# Designing a minibinder against segregation and condensation protein B

The target is segregation and condensation protein B from Eubacteriales.

Target sequence: MLDQKTIEGIIEAMLFVHGDPLPLSKICEAIGMDESSVYAILESMMKKYSASDRGIQLRKIKDSYQFCTKQEYASYVSKIYVKHISQTLSNAAFETLAIIAYNEPVTKATIEQIRGVSSDSSVTKLLERNLIREAGKLDAPGRPVLYETTEEFLRCFGLSSLDELPPVDTLLNADKK

Starting binder sequence: RRIVVEFDIDDVDEVIEYLLSLAESSEDDDDDIVIIINDGGDEYRLEFLARDLGVVMLKIVYFMRLRRRR

Backbone model:
Amino acid sequence: MLDQKTIEGIIEAMLFVHGDPLPLSKICEAIGMDESSVYAILESMMKKYSASDRGIQLRKIKDSYQFCTKQEYASYVSKIYVKHISQTLSNAAFETLAIIAYNEPVTKATIEQIRGVSSDSSVTKLLERNLIREAGKLDAPGRPVLYETTEEFLRCFGLSSLDELPPVDTLLNADKK
Amino acid sequence: RRIVVEFDIDDVDEVIEYLLSLAESSEDDDDDIVIIINDGGDEYRLEFLARDLGVVMLKIVYFMRLRRRR
């Protein structure tokens, strides 16, 4: 039986390499341990990272776990990702990303209604870049796919959550006083 | 320093291109940036610091697309 320090190291390595939220069940399967034991270790790790002066924290999202950067460092992190996006996204893809971020979860039809043009290639590019993902299907005829932004999107824009997006109303209230 | 740039509401591509180029060339997070967007006779003004550029780009692009709808 592996000791807790070794198990924590294994989990840390898996979360670091994976990047996205990793389900508890997948962690348990990889290590060969029961969910209650792994859950207790993950909760202990969350406390250790929360109390540390390190730049990352361990976050739980539903039944999954993920390393992410702390909110206080978001502006520094975003500097390197803004340049990356400028090198890899077309203007159409960037526009589509903005629409998804403000309307998620959202269907392609709604994106196209807002853009006025087809968004098939833009959605495909954003999926390839892991900036958006499928968020299920709308309960409507045709069961169209819903899209949402990812943790990679948050990292690229220096956000801890979508709640940090400035509301469109603040732009409308910006004036020349 | 202070950077002031003006666009028409229909210039979404130009806004994206300009702000991305500014993000690559800006050396000072405390540069003051003012974007003015003209829509027919209405003027929308947004002032922000260069360090907030990434997030503000999303907002500006989304706002302009909503107003321009076709």
């Amino acid at each position: 039986m592996l000791d807790q320090k070794t198990i924590e190291g294994i989990i840390e390595a898996m979360l670091f390499v994976h990047g996205d939220p990793l389900p508890l069940s997948k962690i348990c399967e990889a290590i060969g341990m029961d969910e209650s034991s792994v859950y207790a270790i993950l909760e202990s790790m969350m406390k250790k990272y929360s109390a540390s002066d390190r730049g990352i924290q361990l976050r739980k999202i539903k039944d999954s776990y993920q390393f992410c950067t702390k909110q206080e460092y978001a502006s520094y992190v975003s500097k390197i990702y803004v340049k990356h996006i400028s090198q890899t996204l077309s203007n159409a893809a960037f526009e589509t990303l903005a629409i998804i971020a403000y309307n998620e979860p959202v269907t392609k039809a709604t994106i196209e209604q807002i853009r006025g043009v087809s968004s098939d290639s833009s959605v495909t590019k954003l999926l390839e870049r892991n900036l958006i993902r499928e968020a299920g299907k709308l309960d409507a005829p045709g069961r169209p796919v819903l899209y949402e932004t990812t943790e990679e999107f948050l990292r690229c824009f220096g956000l801890s959550s979508l709640d940090e997006l400035p509301p469109v109303d603040t732009l409308l209230n910006a004036d020349k006083k | 320093r202070r950077i002031v740039v003006e666009f028409d509401i229909d210039d979404v591509d130009e806004v994206i291109e300009y702000l991305l180029s500014l993000a690559e060339s800006s050396e000072d997070d405390d540069d003051d940036i003012v974007i003015i967007i003209n829509d027919g006779g209405d003027e929308y003004r947004l002032e922000f610091l260069a360090r907030d550029l990434g997030v503000v780009m999303l907002k500006i692009v989304y706002f302009m697309r909503l107003r321009r709808r076709r």

All structures and binding outcomes described here are computed predictions, not measurements.

## E17S/V55L/K59Y/I60W

In the starting binder, E17 hydrogen-bonds to the target's N91. On the binder's second helix, V55 rests against target F157, L159 and P166, K59 lies along P166 and L171 and hydrogen-bonds to T170, and I60 has no consistent partner.

Together, the substitutions are predicted to weaken binding greatly, leaving no reliable bound arrangement. Added bulk on the helix may be responsible, but no single change can be blamed. The starting design remains the incumbent.

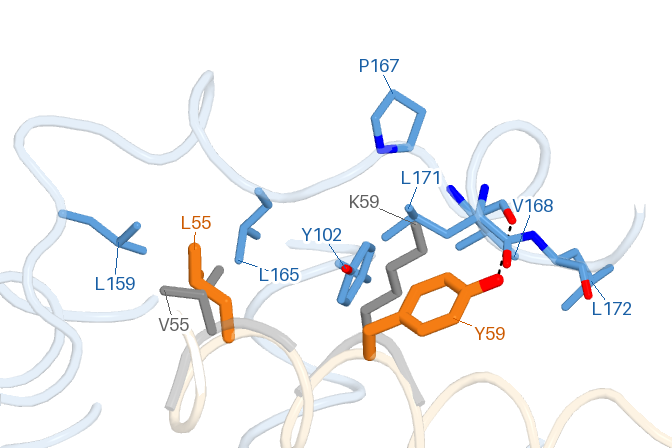
K59Y and V55L near target L159, P167 and L171, with old side chains in gray, new ones in orange and target residues in blue. In every panel, a dashed line is a polar contact in that particular model; the description keeps to bonds found in a majority of the models.

## R45E/V55P

Binder R45, on the third strand, only grazes target A174, while V55 sits against target F157, L159 and P166.

This design is predicted to strengthen binding greatly and becomes the incumbent. E45 stays peripheral, and P55 retains only L159, but binder M57 now reaches target F157, L58 reaches L165, and A23 meets V82. Proline often suits the beginning of a helix and may seat this one better, although its effect cannot be separated from the charge reversal.

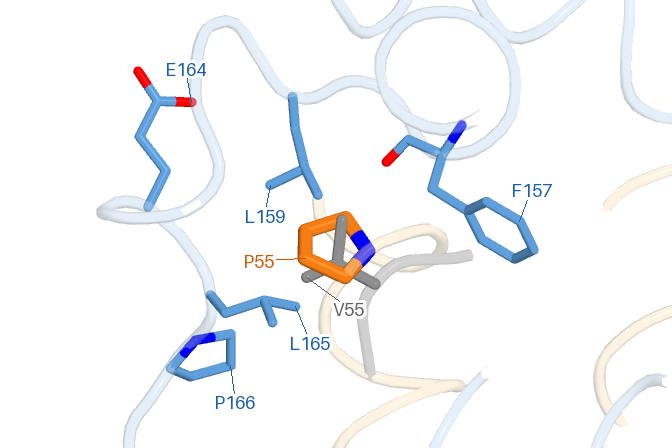
V55P beside target F157, L159 and P166.

## L46V/R70Y

Binder L46 leans on target L171 from the third strand, and the terminal R70 has no lasting contact.

Predicted binding is essentially unchanged, so the incumbent stays. V46 still reaches L171 and Y70 finds no steady partner, suggesting that a smaller hydrophobic residue suffices at 46.

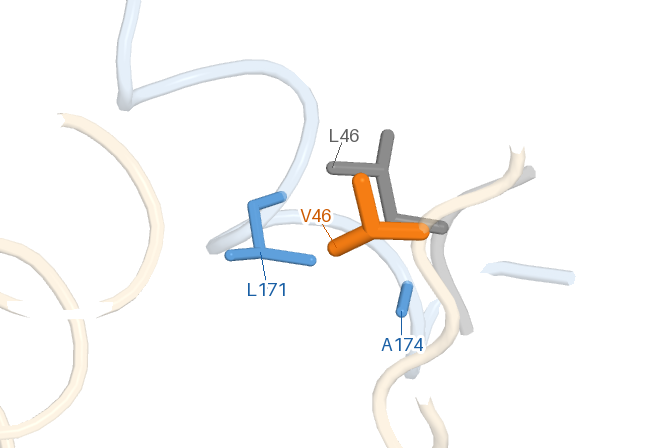
L46V beside target L171 and A174.

## E45K/G54S/L58Y/Y62L

Binder E45 and G54 brush target A174 and F157, respectively. L58 nestles among target F94, A98, F153, F157 and L165, while Y62 contacts A98, I99, Y102 and V168 and hydrogen-bonds to N103.

The combination is predicted to weaken binding severely and is discarded. No dependable complex emerges. Enlarging residue 58 could crowd its pocket, and leucine at 62 cannot make tyrosine's hydrogen bond, but these effects are not separated here.

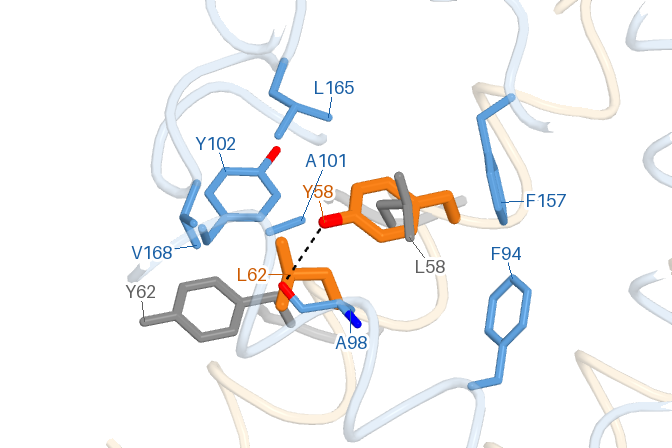
L58Y and Y62L among target F94, A98, Y102 and F157.

## A23Y

Binder A23, on the first helix, touches target V82 with its small methyl group.

Tyrosine here is predicted to strengthen binding, giving a new incumbent. Y23 keeps the V82 contact and hydrogen-bonds to target S78 and the backbone of C156. Binder E24 also gains packing against target S86, though R65 loses some against E95. The site seems to have room for a ring whose hydroxyl can reach polar partners.

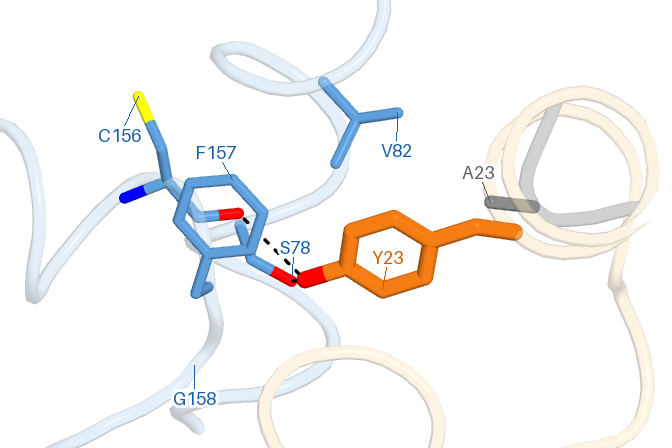
A23Y near target S78, V82 and C156.

## D29S/E43M/Y44L/E45D

Binder D29, in a loop, hydrogen-bonds to target S75 and forms a salt bridge with K79. Strand residues E43, Y44 and E45 skim the target's tail between L171 and K177.

A large weakening of binding is predicted, and the design is dropped. Its placement on the target is uncertain. Serine cannot preserve the salt bridge, and the strand substitutions might disturb the binder's own fold; either could contribute.

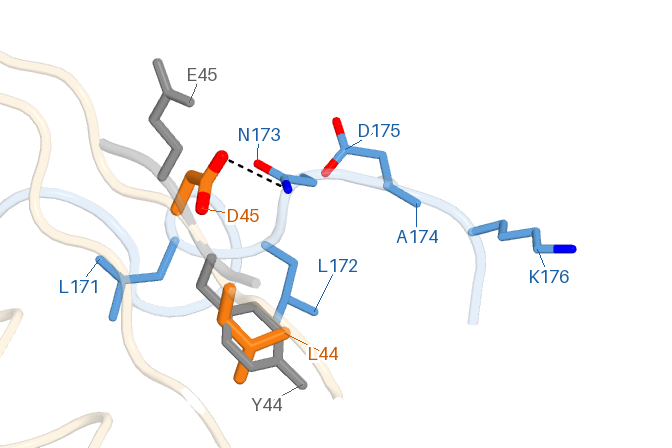
Y44L and E45D near target L171, A174 and D175.

## E45D/F63A

Binder E45 lightly touches target L171 and A174. F63, on the second helix, covers target V168, L171 and L172.

The pair is predicted to weaken binding markedly, and the incumbent holds. D45 gains a salt bridge to target K177, but A63 reaches only L171, and binder Y23 loses its hydrogen bond to target S78. Uncovering the hydrophobic patch probably costs more than an exposed salt bridge returns, though neither substitution is tested alone.

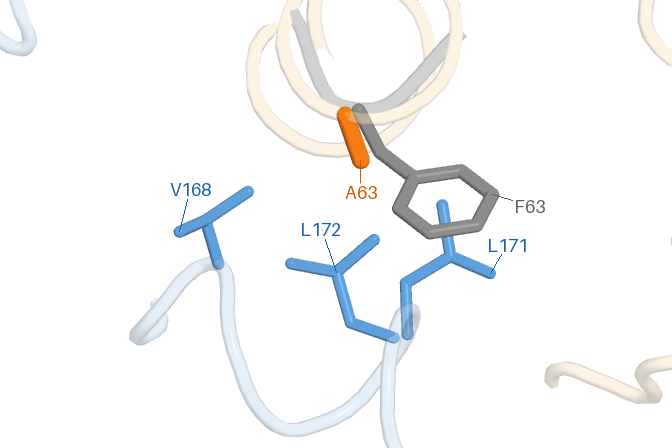
F63A opposite target V168, L171 and L172.

## D13A/E43A/R51Q/L66P

Binder D13, on the first helix, packs against and hydrogen-bonds to target N91. The others are marginal: E43 near target D175 to K177, R51 near S75, and L66 near V168.

These changes are predicted to weaken binding sharply and are not kept. A13 loses the hydrogen bond, and binder R65 loses its salt bridge to target E95, despite a replacement from R68 and a new backbone hydrogen bond between A43 and target A174. Proline this far into a helix interrupts backbone hydrogen bonding, so P66 may be distorting its neighbors.

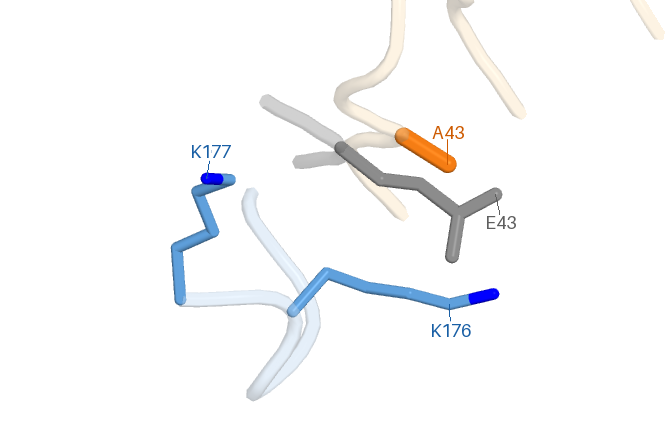
E43A near target K176 and K177.

## R65F

Binder R65, late in the second helix, forms a salt bridge with target E95, lies against I114 and R115, and hydrogen-bonds to the R115 backbone.

The substitution is predicted to weaken binding, so arginine stays. F65 packs against target E95, I99, I114 and R115 but makes neither polar interaction. Hydrophobic contact is apparently an inadequate substitute beside the acidic E95.

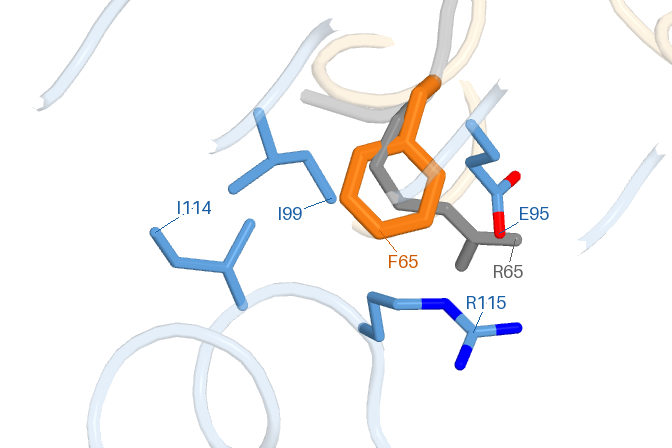
R65F among target E95, I99, I114 and R115.

## E17K/D29T/Y44R/L58H

Binder E17 hydrogen-bonds to target N91, D29 engages S75 and K79, and Y44 grazes the target's tail. L58 occupies the pocket lined by target F94, F153 and F157.

Binding is predicted to weaken drastically, and the incumbent is retained. The variant has no trustworthy bound position. A polar histidine in the hydrophobic pocket is a plausible cause, as is losing D29's charge.

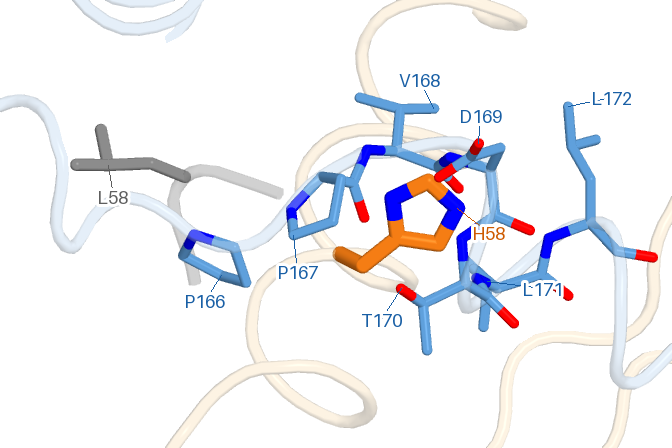
L58H, with the variant overlaid on the incumbent's pose and target P166 through L172 drawn.

## L58Y

Binder L58, enclosed by target F94, A98, F153, F157 and L165, is now changed alone.

This one substitution is predicted to weaken binding greatly and is rejected. Again, no convincing complex forms. Tyrosine is probably too large for the pocket, and its hydroxyl too polar. This could by itself account for the earlier design containing L58Y, which therefore says little about Y62L.

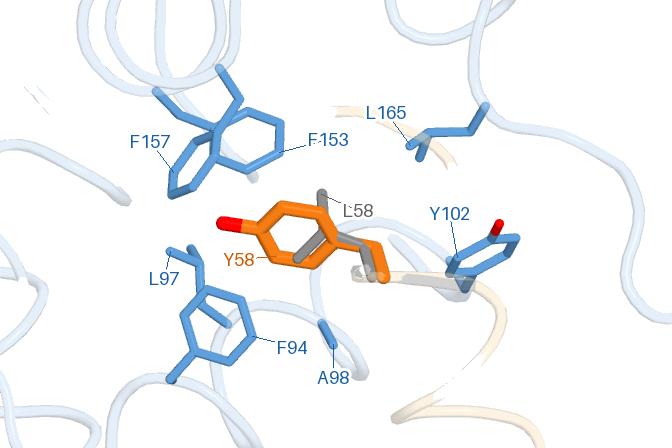
L58Y among target F94, A98, F153, F157 and L165.

## E17D/R51Y/L66F/R67Q

Binder E17 hydrogen-bonds to target N91, R51 and L66 brush S75 and V168, respectively, and R67 rests on L172.

The design is predicted to weaken binding substantially and is set aside. Y51 gains packing on target S75, F66 spreads over E95, I99, I114 and R115, and Q67 shifts to V168. However, the shorter D17 loses its hydrogen bond, binder D13 approaches the like-charged target E95, and R65 loses I114. F66 may be competing for R65's site, so extra contacts need not mean a better fit.

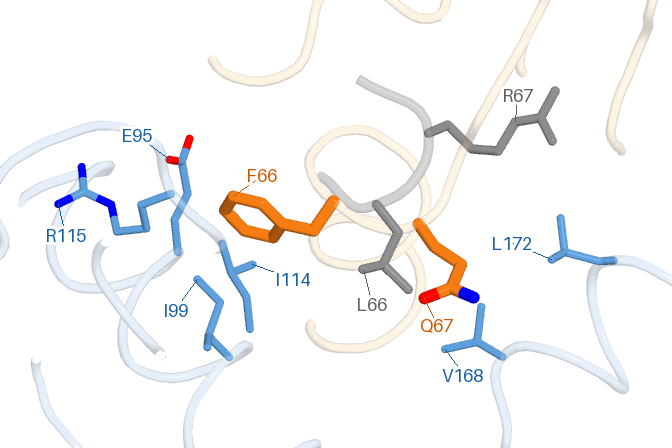
L66F and R67Q near target E95, I114, R115, V168 and L172.

## M57L

Binder M57, on the second helix, spans the target's F94 and F157.

Leucine is predicted to weaken binding, and methionine is kept. L57 retains F94 but loses F157, while binder Y44 gains contact with target L172. Methionine's longer, flexible chain likely reaches both rings in a way that branched leucine cannot.

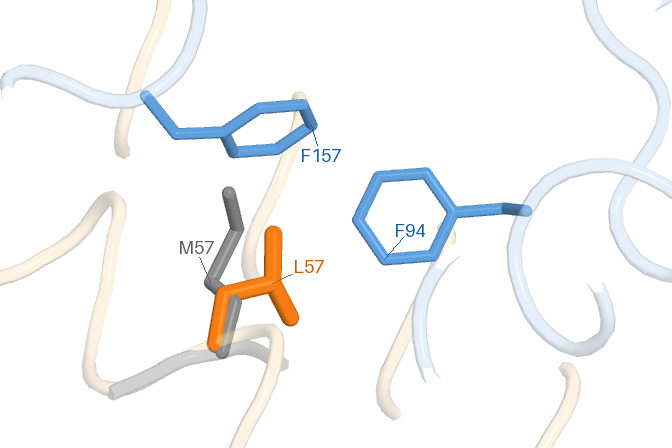
M57L beside target F94 and F157.

## Y23I/D42W

Binder Y23 contacts target V82 and hydrogen-bonds to S78 and the C156 backbone. D42, on the third strand, lies at the edge of target K176.

The prediction is much weaker binding, so the incumbent stands. I23 packs against target V82 and K83 without those hydrogen bonds, and W42 lies along A174 to K176. Binder I16 and L20 both lose target F94. Removing tyrosine may let the first helix shift, although W42 could also contribute.

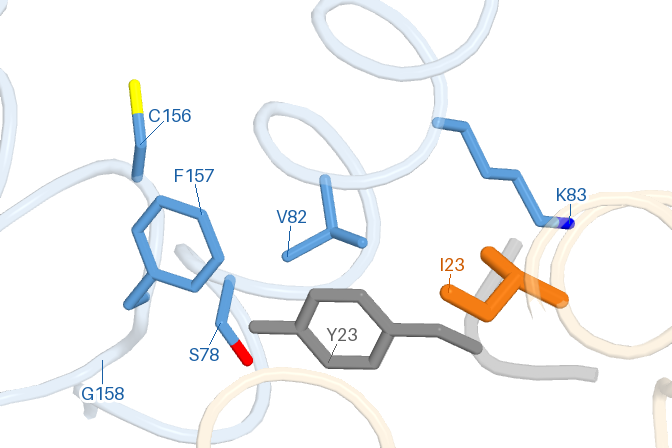
Y23I near target S78, V82, K83 and C156.

## E27R/K59Q/R69N/R70Q

Binder E27, in a loop, grazes target K79. K59 lies against target P166 and L171 and hydrogen-bonds to the P167 backbone. R69 brushes target Q113 and I114, and R70 has no stable partner.

This set is predicted to strengthen binding and becomes the incumbent. Q59 preserves lysine's contacts, R27 remains marginal, and Q70 still lacks a partner. N69 adds a hydrogen bond to the backbone of target I114, possibly securing the helix end. The contacts otherwise explain little, and no substitution can take sole credit.

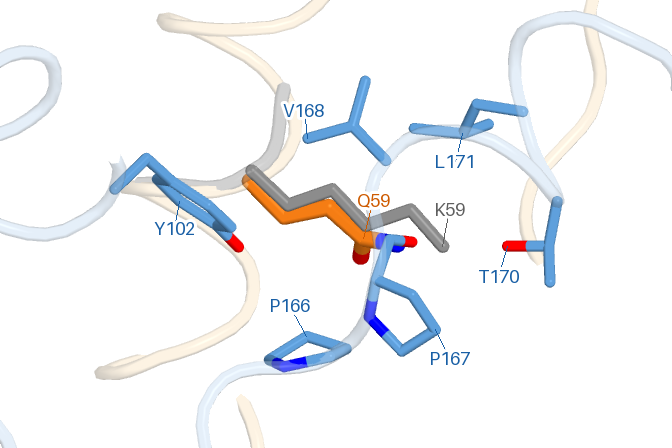
K59Q beside target P166, P167 and L171.

## The resulting design

The best design carries A23Y/E27R/R45E/V55P/K59Q/R69N/R70Q. Its interface is modelled with confidence, and it is predicted to bind much more strongly than the starting binder.

Final binder sequence: RRIVVEFDIDDVDEVIEYLLSLYESSRDDDDDIVIIINDGGDEYELEFLARDLGPVMLQIVYFMRLRRNQ

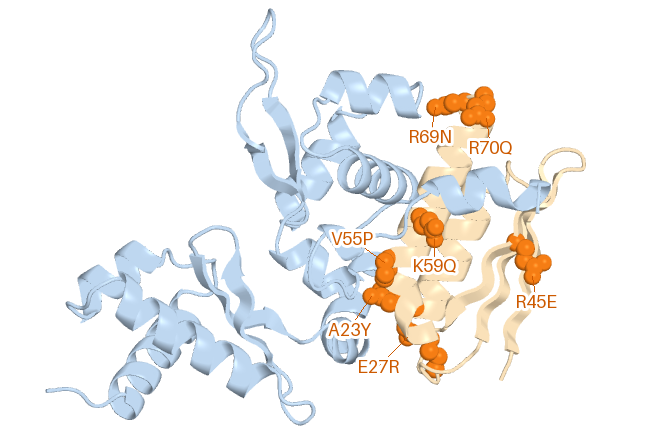
The whole final complex, with the target in pale blue, the binder in pale orange and side chains that differ from the start as orange spheres.

## What this target wants from a binder

The predictions favor a closely fitted hydrophobic face on the binder's second helix. L58 fills the pocket around target F94, F153 and F157, and flexible M57 spans F94 and F157. Y62 lies against target I99 and Y102 while hydrogen-bonding to N103, and F63 covers V168, L171 and L172. Proline suits position 55, on evidence from a paired change.

Around that core, the predictions favor specific polar partners. Single substitutions support binder Y23, which reaches target S78 and the C156 backbone, and R65, which pairs with target E95. Combined changes give less direct support to binder D13 and E17 at target N91, D29 at K79, and N69 at the I114 backbone.

The changes to avoid are a bulky or polar residue at binder position 58, leucine at 57 and phenylalanine at 65, and probably also a small residue at 63 or proline at 66. New contacts with the target's A174 to K177 tail do not make up for losses elsewhere in any of these models.